The target was an alpha/beta hydrolase family protein from Desulfobulbales.

Target sequence: MKRLFLHGLDSSGFGTKGKFFAETYPDVLRPDFDGSLTERMERLRAIVADLQDLIIVGSSFGGLMATCLAVERPELVKRLILLAPALNFKEYQPPSTKLATQAILIIGHHDTVTPPDIVIPAAEDTFARLETVMVNDDHLLHESFRQLDWNTLLA

Starting minibinder sequence: MKMAERVKKLIEKNQELEQIAFMVMEVISEDLGDPDAVQKEIEENPGSPRGKEAQKQLKELWDEAFKDFPELFKEFKEFRRENGYPFVFPGD

A model of the two together, with the target as the first chain:
């Protein structure tokens, strides 16, 4: 079983969330991405080509990437932990048949970048096994991120 | 790192307008606060200290991030109008 963290557009594998994993869960892979969604997905596909049973944490645009991977290769993905995922990106379309993949969505009530009013319905249209956790926080999950039960989420 | 440098790095690798708009939403959210609230403060209280500072920082963002991409900036402003993003430009 492999664990991945996928960062957002305004971040890297060495950003605040990435440093948390480096310090506390060093076995979580934290690759860097840049460029377009197409280029990021090409790199992601290469990284996971020989992997299976993936647990993927995706933040914002990294959450969009994680979701797209699960849609195209559901057999690879055991669980998604989606932190304010960019499912409001207009290019994203939910699949015609909901995924059986276990998904946990953590999203802030005050998030205006990935608003819960848009993102939650998109996730509900995507995942048959969805747990939604709304927190009193913004897009960056400043207060909530470090307080999540990562031992359970990453188990 | 300043908002403009972060947005410029994206533009140098990828000029897709929706990704730029999303990146701008993220940097504003981090540095200035809720993008809708920033727009509202500028529109309703432009002379306030918060309104003046927000206008200054947004002007710096536009001027520096799109410095080498004037045609892209023209397209980006039109994209914002068509899609209703809460971005404030000089002369709005």

All structures and binding effects described here were predicted by computation, and none was measured.

In the first trial, the E18Q/M23A variant's predicted affinity sank far below that of the starting design, the initial parent sequence. On the binder's second helix, E18 had rested against target F89 and K90 and hydrogen-bonded to the K90 backbone, while M23 had covered target L9 and D10. The variant could not be placed reliably on the target. Alanine probably gave up methionine's packing, but its effect could not be separated from the loss of charge at position 18.

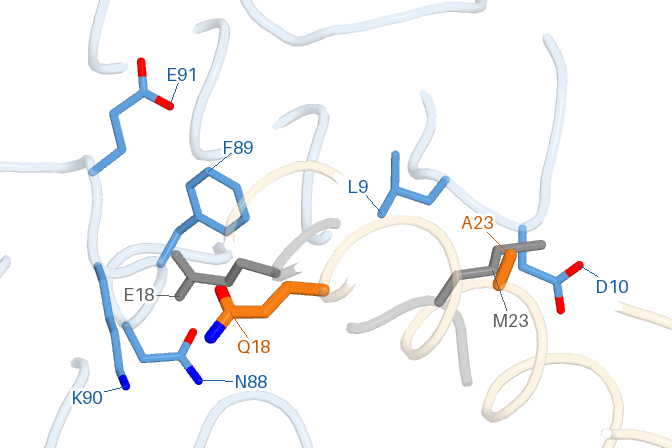
E18Q/M23A laid onto the parent's pose, with old side chains in gray, new ones in orange and target residues, including L9, D10, F89 and K90, in blue. Only one of the repeated predictions is pictured each time, with dashes for its possible hydrogen bonds; the description keeps to bonds found in a majority of the models.

L10H/E18D left the design a stronger predicted binder and became the parent sequence. In the first helix, L10 had only grazed target R40, whereas H10 lay against target L9. The shorter D18 kept target F89 but lost K90 in this model. Binder Q19 also reached target L9, and binder P35 met target V113. Fuller coverage of these hydrophobic residues may explain the gain, although neither replacement was tested alone.

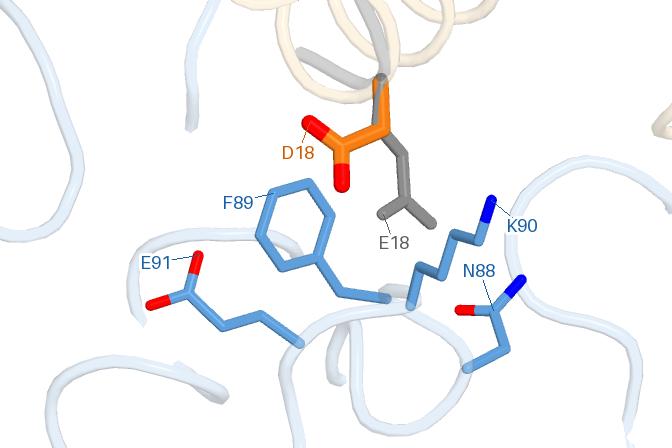
E18D beside target N88, F89, K90 and E91.

The third trial assessed Q19K/M25F, and the predicted verdict was a large loss. Binder Q19 had hydrogen-bonded to the backbone of target G35 and L37 while nestling among L9, S36, F61 and F89. Binder M25 had touched target V113. No dependable complex emerged. Lysine cannot both donate and accept hydrogen bonds as an amide does, and a rigid ring may have fitted poorly where methionine could bend.

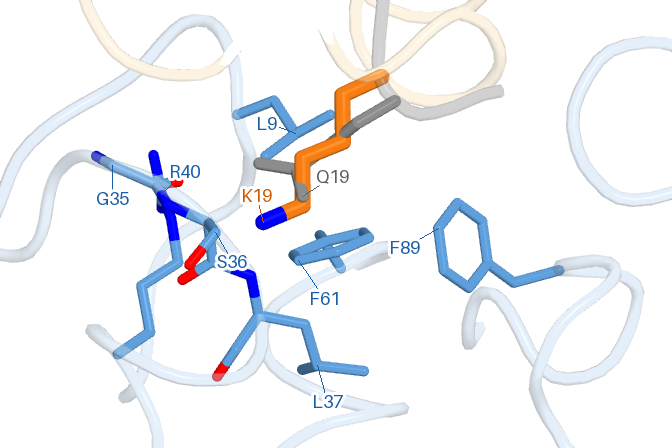
Q19K laid onto the parent's pose, near target G35, S36, L37 and F61.

Carrying Q19Y/D36Y, the binder was predicted to underperform the parent sequence by a wide margin. Y19 retained only target F89, giving up both backbone hydrogen bonds, and its neighbours N14 and D18 lost target S36 and F89, respectively. In the third helix, Y36 touched target T112 just as the aspartate had. The lost contacts clustered around position 19, suggesting that tyrosine was too bulky for the glutamine's site.

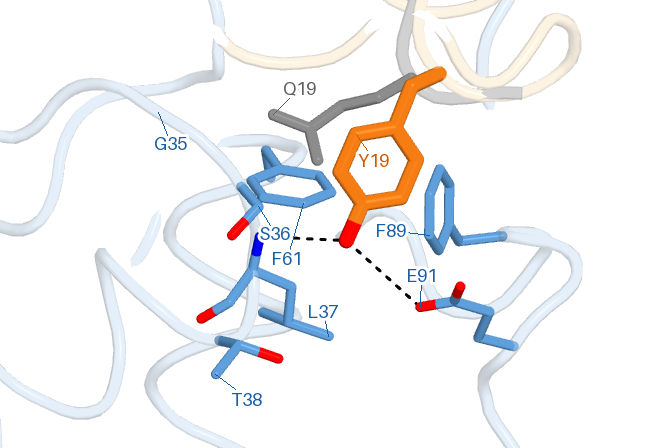
Q19Y with target G35, S36, L37, F61 and F89.

The V27Y/D36T variant's computed affinity fell far short of the parent sequence's. Y27, in the second helix, still met target D10 as valine had, but binder R6 lost its packing on that aspartate and binder H10 came away from target L9. Binder T36 only brushed target T112. The large ring may have crowded the first helix, with the looser contact at position 36 possibly adding to the cost.

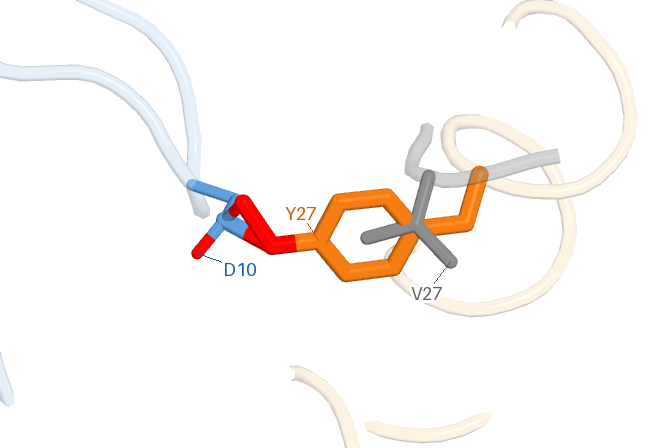
V27Y next to target D10.

F22T/D36N made the design a much weaker binder in the prediction. From the second helix, F22 had spread across target A86, N88, F89, V113 and T114, while binder D36 had leaned on target T112. The variant's position on the target was uncertain. A small, polar threonine probably could not fill that largely hydrophobic patch, though a contribution from the asparagine could not be excluded.

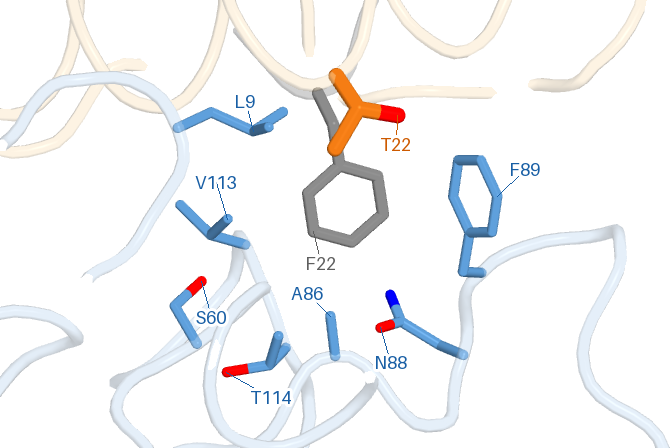
F22T laid onto the parent's pose, among target A86, N88, F89, V113 and T114.

For D36Y/N83Y, the computed verdict was a heavy loss. In the fifth helix, Y83 made fuller contact with target K90 than asparagine had. However, Y36 scarcely reached target T112, and binder R6 and P35 lost their packing against target D10 and V113, respectively. One added contact apparently did not make up for loosening elsewhere.

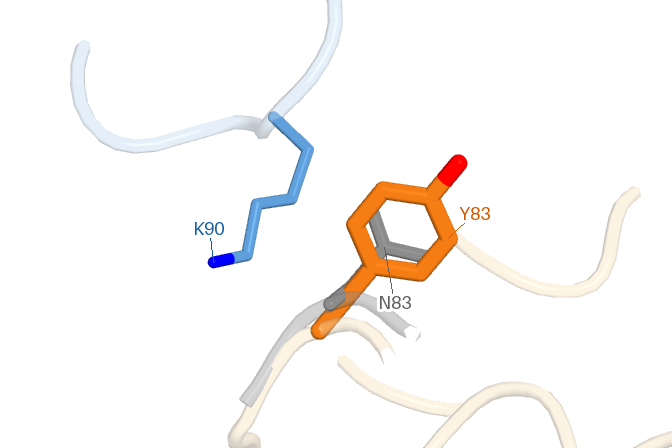
N83Y beside target K90, with the parent binder laid onto the variant's pose.

With D36Y/R80V, the binder was predicted to outperform the parent sequence by a wide margin, and both replacements were carried forward. Y36 lay against target T112, as D36 had, and neither arginine nor valine at position 80 in the fifth helix made lasting contact with the target. Binder P35 lost target V113. These contacts did not explain the gain. D36Y had also appeared in two poorly ranked variants, so its partner seemed to matter, perhaps here through an effect on the binder's own fold.

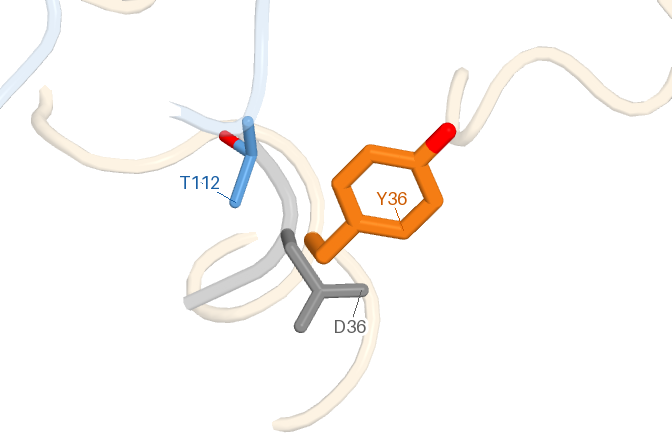
D36Y beside target T112.

The F22I/Y36G variant's predicted affinity rose above that of the parent sequence, which it then replaced. F22 had contacted target L9, A86, V113 and T114, whereas I22 settled on L9 and F89. Binder G36 exchanged side-chain packing for a hydrogen bond from its backbone to target T112. Elsewhere, binder E26 gained packing on target L9 but lost its hydrogen bond to H139, binder S29 reached target L140, and binder D34 drew near the like-charged target D111. Glycine may have let the main chain approach closely enough to offset these costs, but its effect was not isolated.

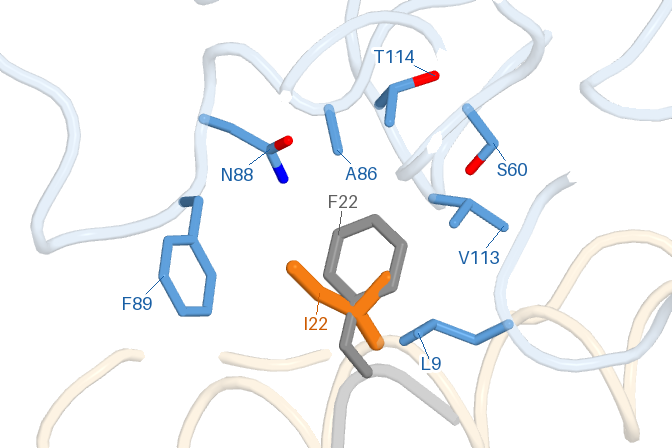
F22I among target L9, A86, F89, V113 and T114.

P35L/Y85F left a design expected to bind far more weakly. At the start of the third helix, P35 had sat against target V113, while L35 instead made a backbone hydrogen bond to target T112. Loop residue Y85 had touched target K90, but F85 held no lasting contact. Binder R6, Q19 and E26 also lost packing on target D10, F89 and L9, respectively. Such scattered losses suggested a shift in seating, possibly from removing proline's rigidity or tyrosine's hydroxyl.

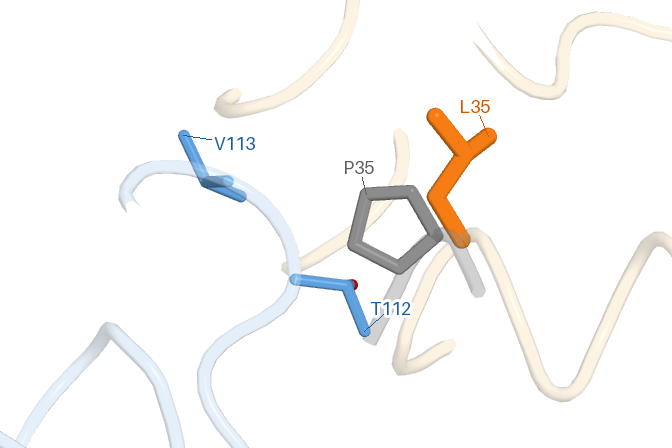
P35L with target T112 and V113.

The next trial assessed R6H/D18Y and returned a large predicted loss. Binder R6 had formed a salt bridge with target D10, and in this parent D18 touched target F89 and K90 and hydrogen-bonded to the K90 backbone. The variant had no trustworthy binding mode. Histidine, shorter and mostly neutral, was unlikely to keep the salt bridge, and tyrosine put bulk in place of a negative charge beside the target's lysine.

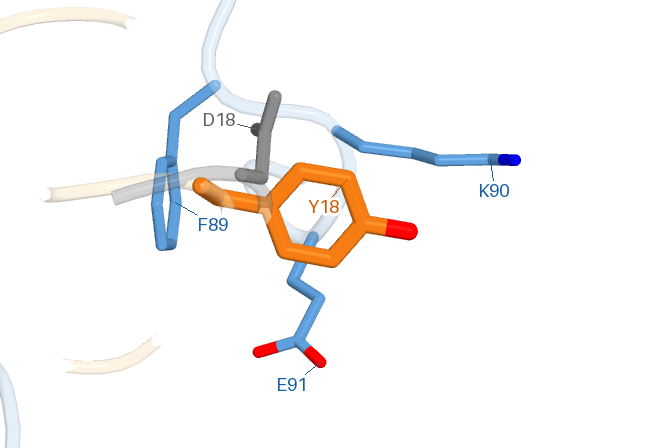
D18Y near target F89, K90 and E91.

The binder bearing E26R/F79D fell far behind the parent sequence in modelled binding. From the second helix, E26 had hydrogen-bonded to target S60 and the backbone of L9 and D10, while F79 in the fifth helix had only skimmed target K90. The modelling did not settle on a complex. Arginine probably could not replace a carboxylate as a hydrogen-bond acceptor, and exchanging phenylalanine for aspartate may also have disturbed the binder's internal packing.

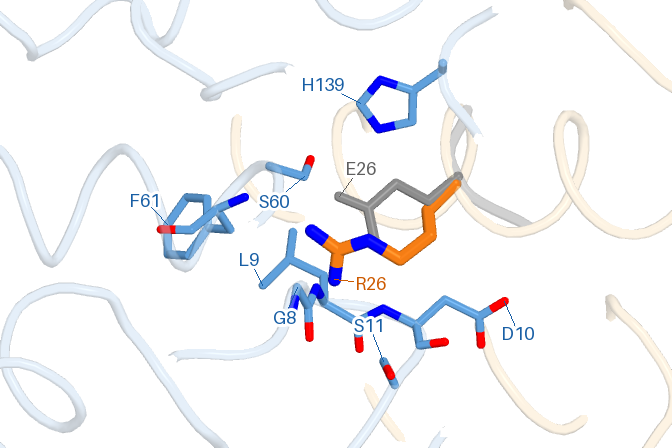
E26R laid onto the parent's pose, near target L9, D10, S60 and H139.

The R6K/I22R variant's expected affinity dropped far below that of the parent sequence. Binder R6 had paired with target D10, and I22 had rested on target L9 and F89, but the new contacts could not be assigned reliably. Lysine preserved the positive charge with less reach, so the likelier problem was a charged arginine facing hydrophobic residues, although either replacement could have contributed.

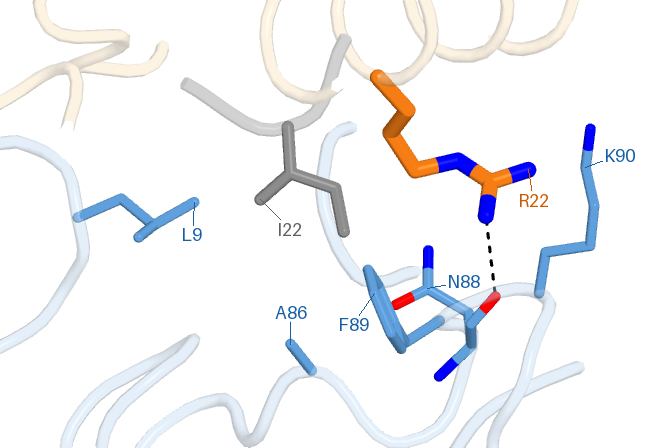
I22R near target L9, A86 and F89.

E26N/D34L produced a much poorer predicted binder. Besides changing E26, with its bonds to target L9, D10 and S60, it removed the binder's loop aspartate, which had hydrogen-bonded to both the side chain and backbone of target T112. No convincing placement was found. Asparagine was probably too short to stand in for glutamate, and leucine, though free of any repulsion from target D111, had no side-chain hydrogen bonds to offer.

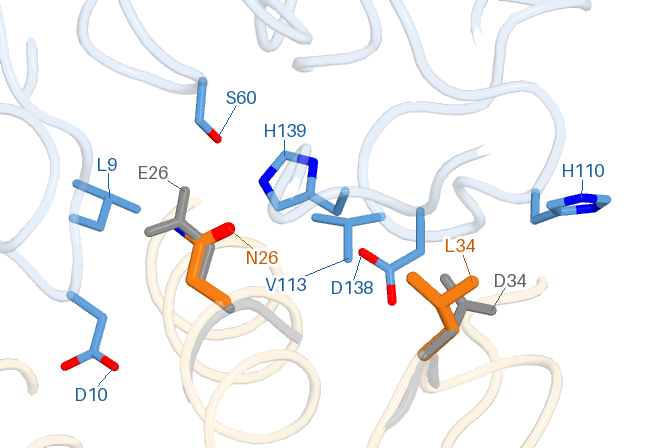
E26N/D34L laid onto the parent's pose, with target L9, D10, S60, H110 and H139.

On D34Y/Y85D, the prediction's verdict was a steep loss. Binder D34 had held target T112 and Y85 had lain against target K90, and without them the binding geometry was unresolved. Removing an acid near target D111 and adding one near K90 both looked reasonable on charge alone. The result suggested that the fit of one or both original side chains mattered more.

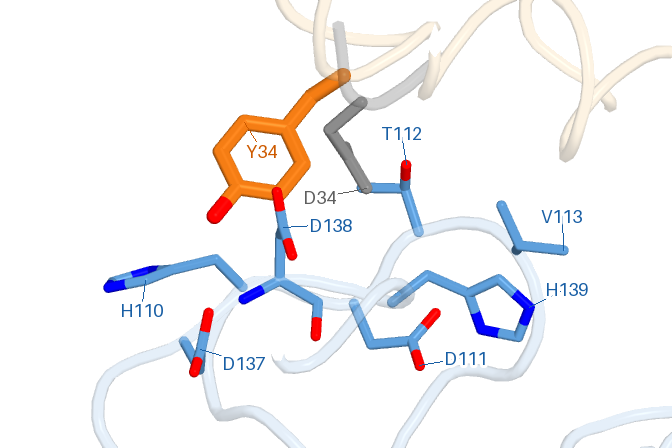
D34Y near target H110, D111, T112 and V113.

Carrying D18E/I22F, the binder roughly matched the parent sequence in predicted binding, and the parent was retained. E18 made the same contacts with target F89 and K90 as D18. F22 kept target F89 and exchanged L9 for A86 and N88. Binder H10 and E26 also lost target L9, while E26 regained its hydrogen bond to target H139. Both positions seemed to tolerate either residue, although opposing effects could have cancelled.

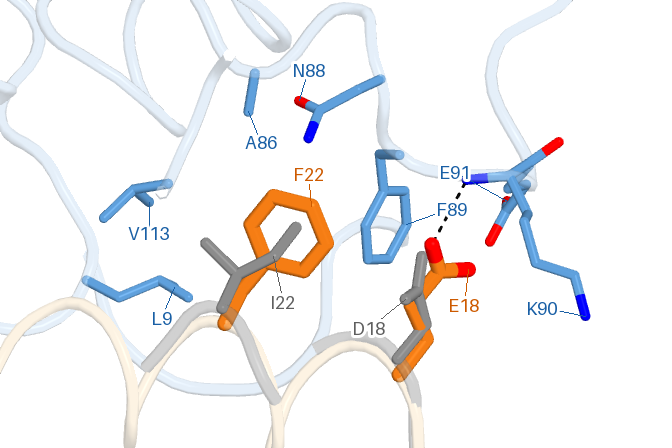
D18E/I22F with target L9, A86, N88, F89 and K90.

The best design overall came from the ninth trial. It differed from the start by L10H/E18D/F22I/D36G/R80V and was predicted to bind far better, with a confidently modelled interface.

Final sequence: MKMAERVKKHIEKNQELDQIAIMVMEVISEDLGDPGAVQKEIEENPGSPRGKEAQKQLKELWDEAFKDFPELFKEFKEFVRENGYPFVFPGD

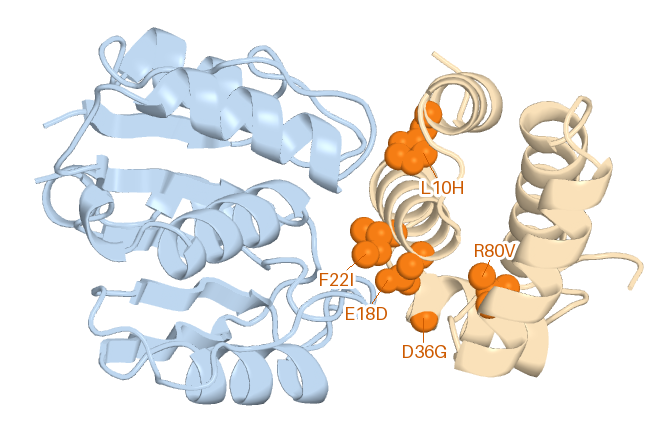
The whole final complex, with the target in pale blue, the binder in pale orange and the side chains that differ from the start as orange spheres.

Because replacements came in pairs, preferences at single positions remained inferences. The predictions favored an interface built on the binder's second helix, with polar side chains gripping the target's backbone: glutamine at 19 for target G35 and L37, and glutamate at 26 for target L9 and D10, along with the S60 side chain. Around these they favored either acid at 18 beside target F89 and K90, isoleucine or phenylalanine at 22, and the hydrophobic M23, M25 and V27. On one flank, binder R6 and K13 paired with target D10 and D34, respectively, and binder H10 covered target L9. On the other, binder D34, P35 and G36 fitted against target T112 and V113, while binder N83 and Y85 met target K90.

The predictions disfavored variants that put positive charge at binder positions 19, 22 or 26, added aromatic bulk at 18, 19, 25, 27 or 83, or cut 22, 23 or 26 down to a small side chain. They also favored leaving R6, D34, P35 and Y85 in place, even where a replacement looked conservative or promised a better match of charges.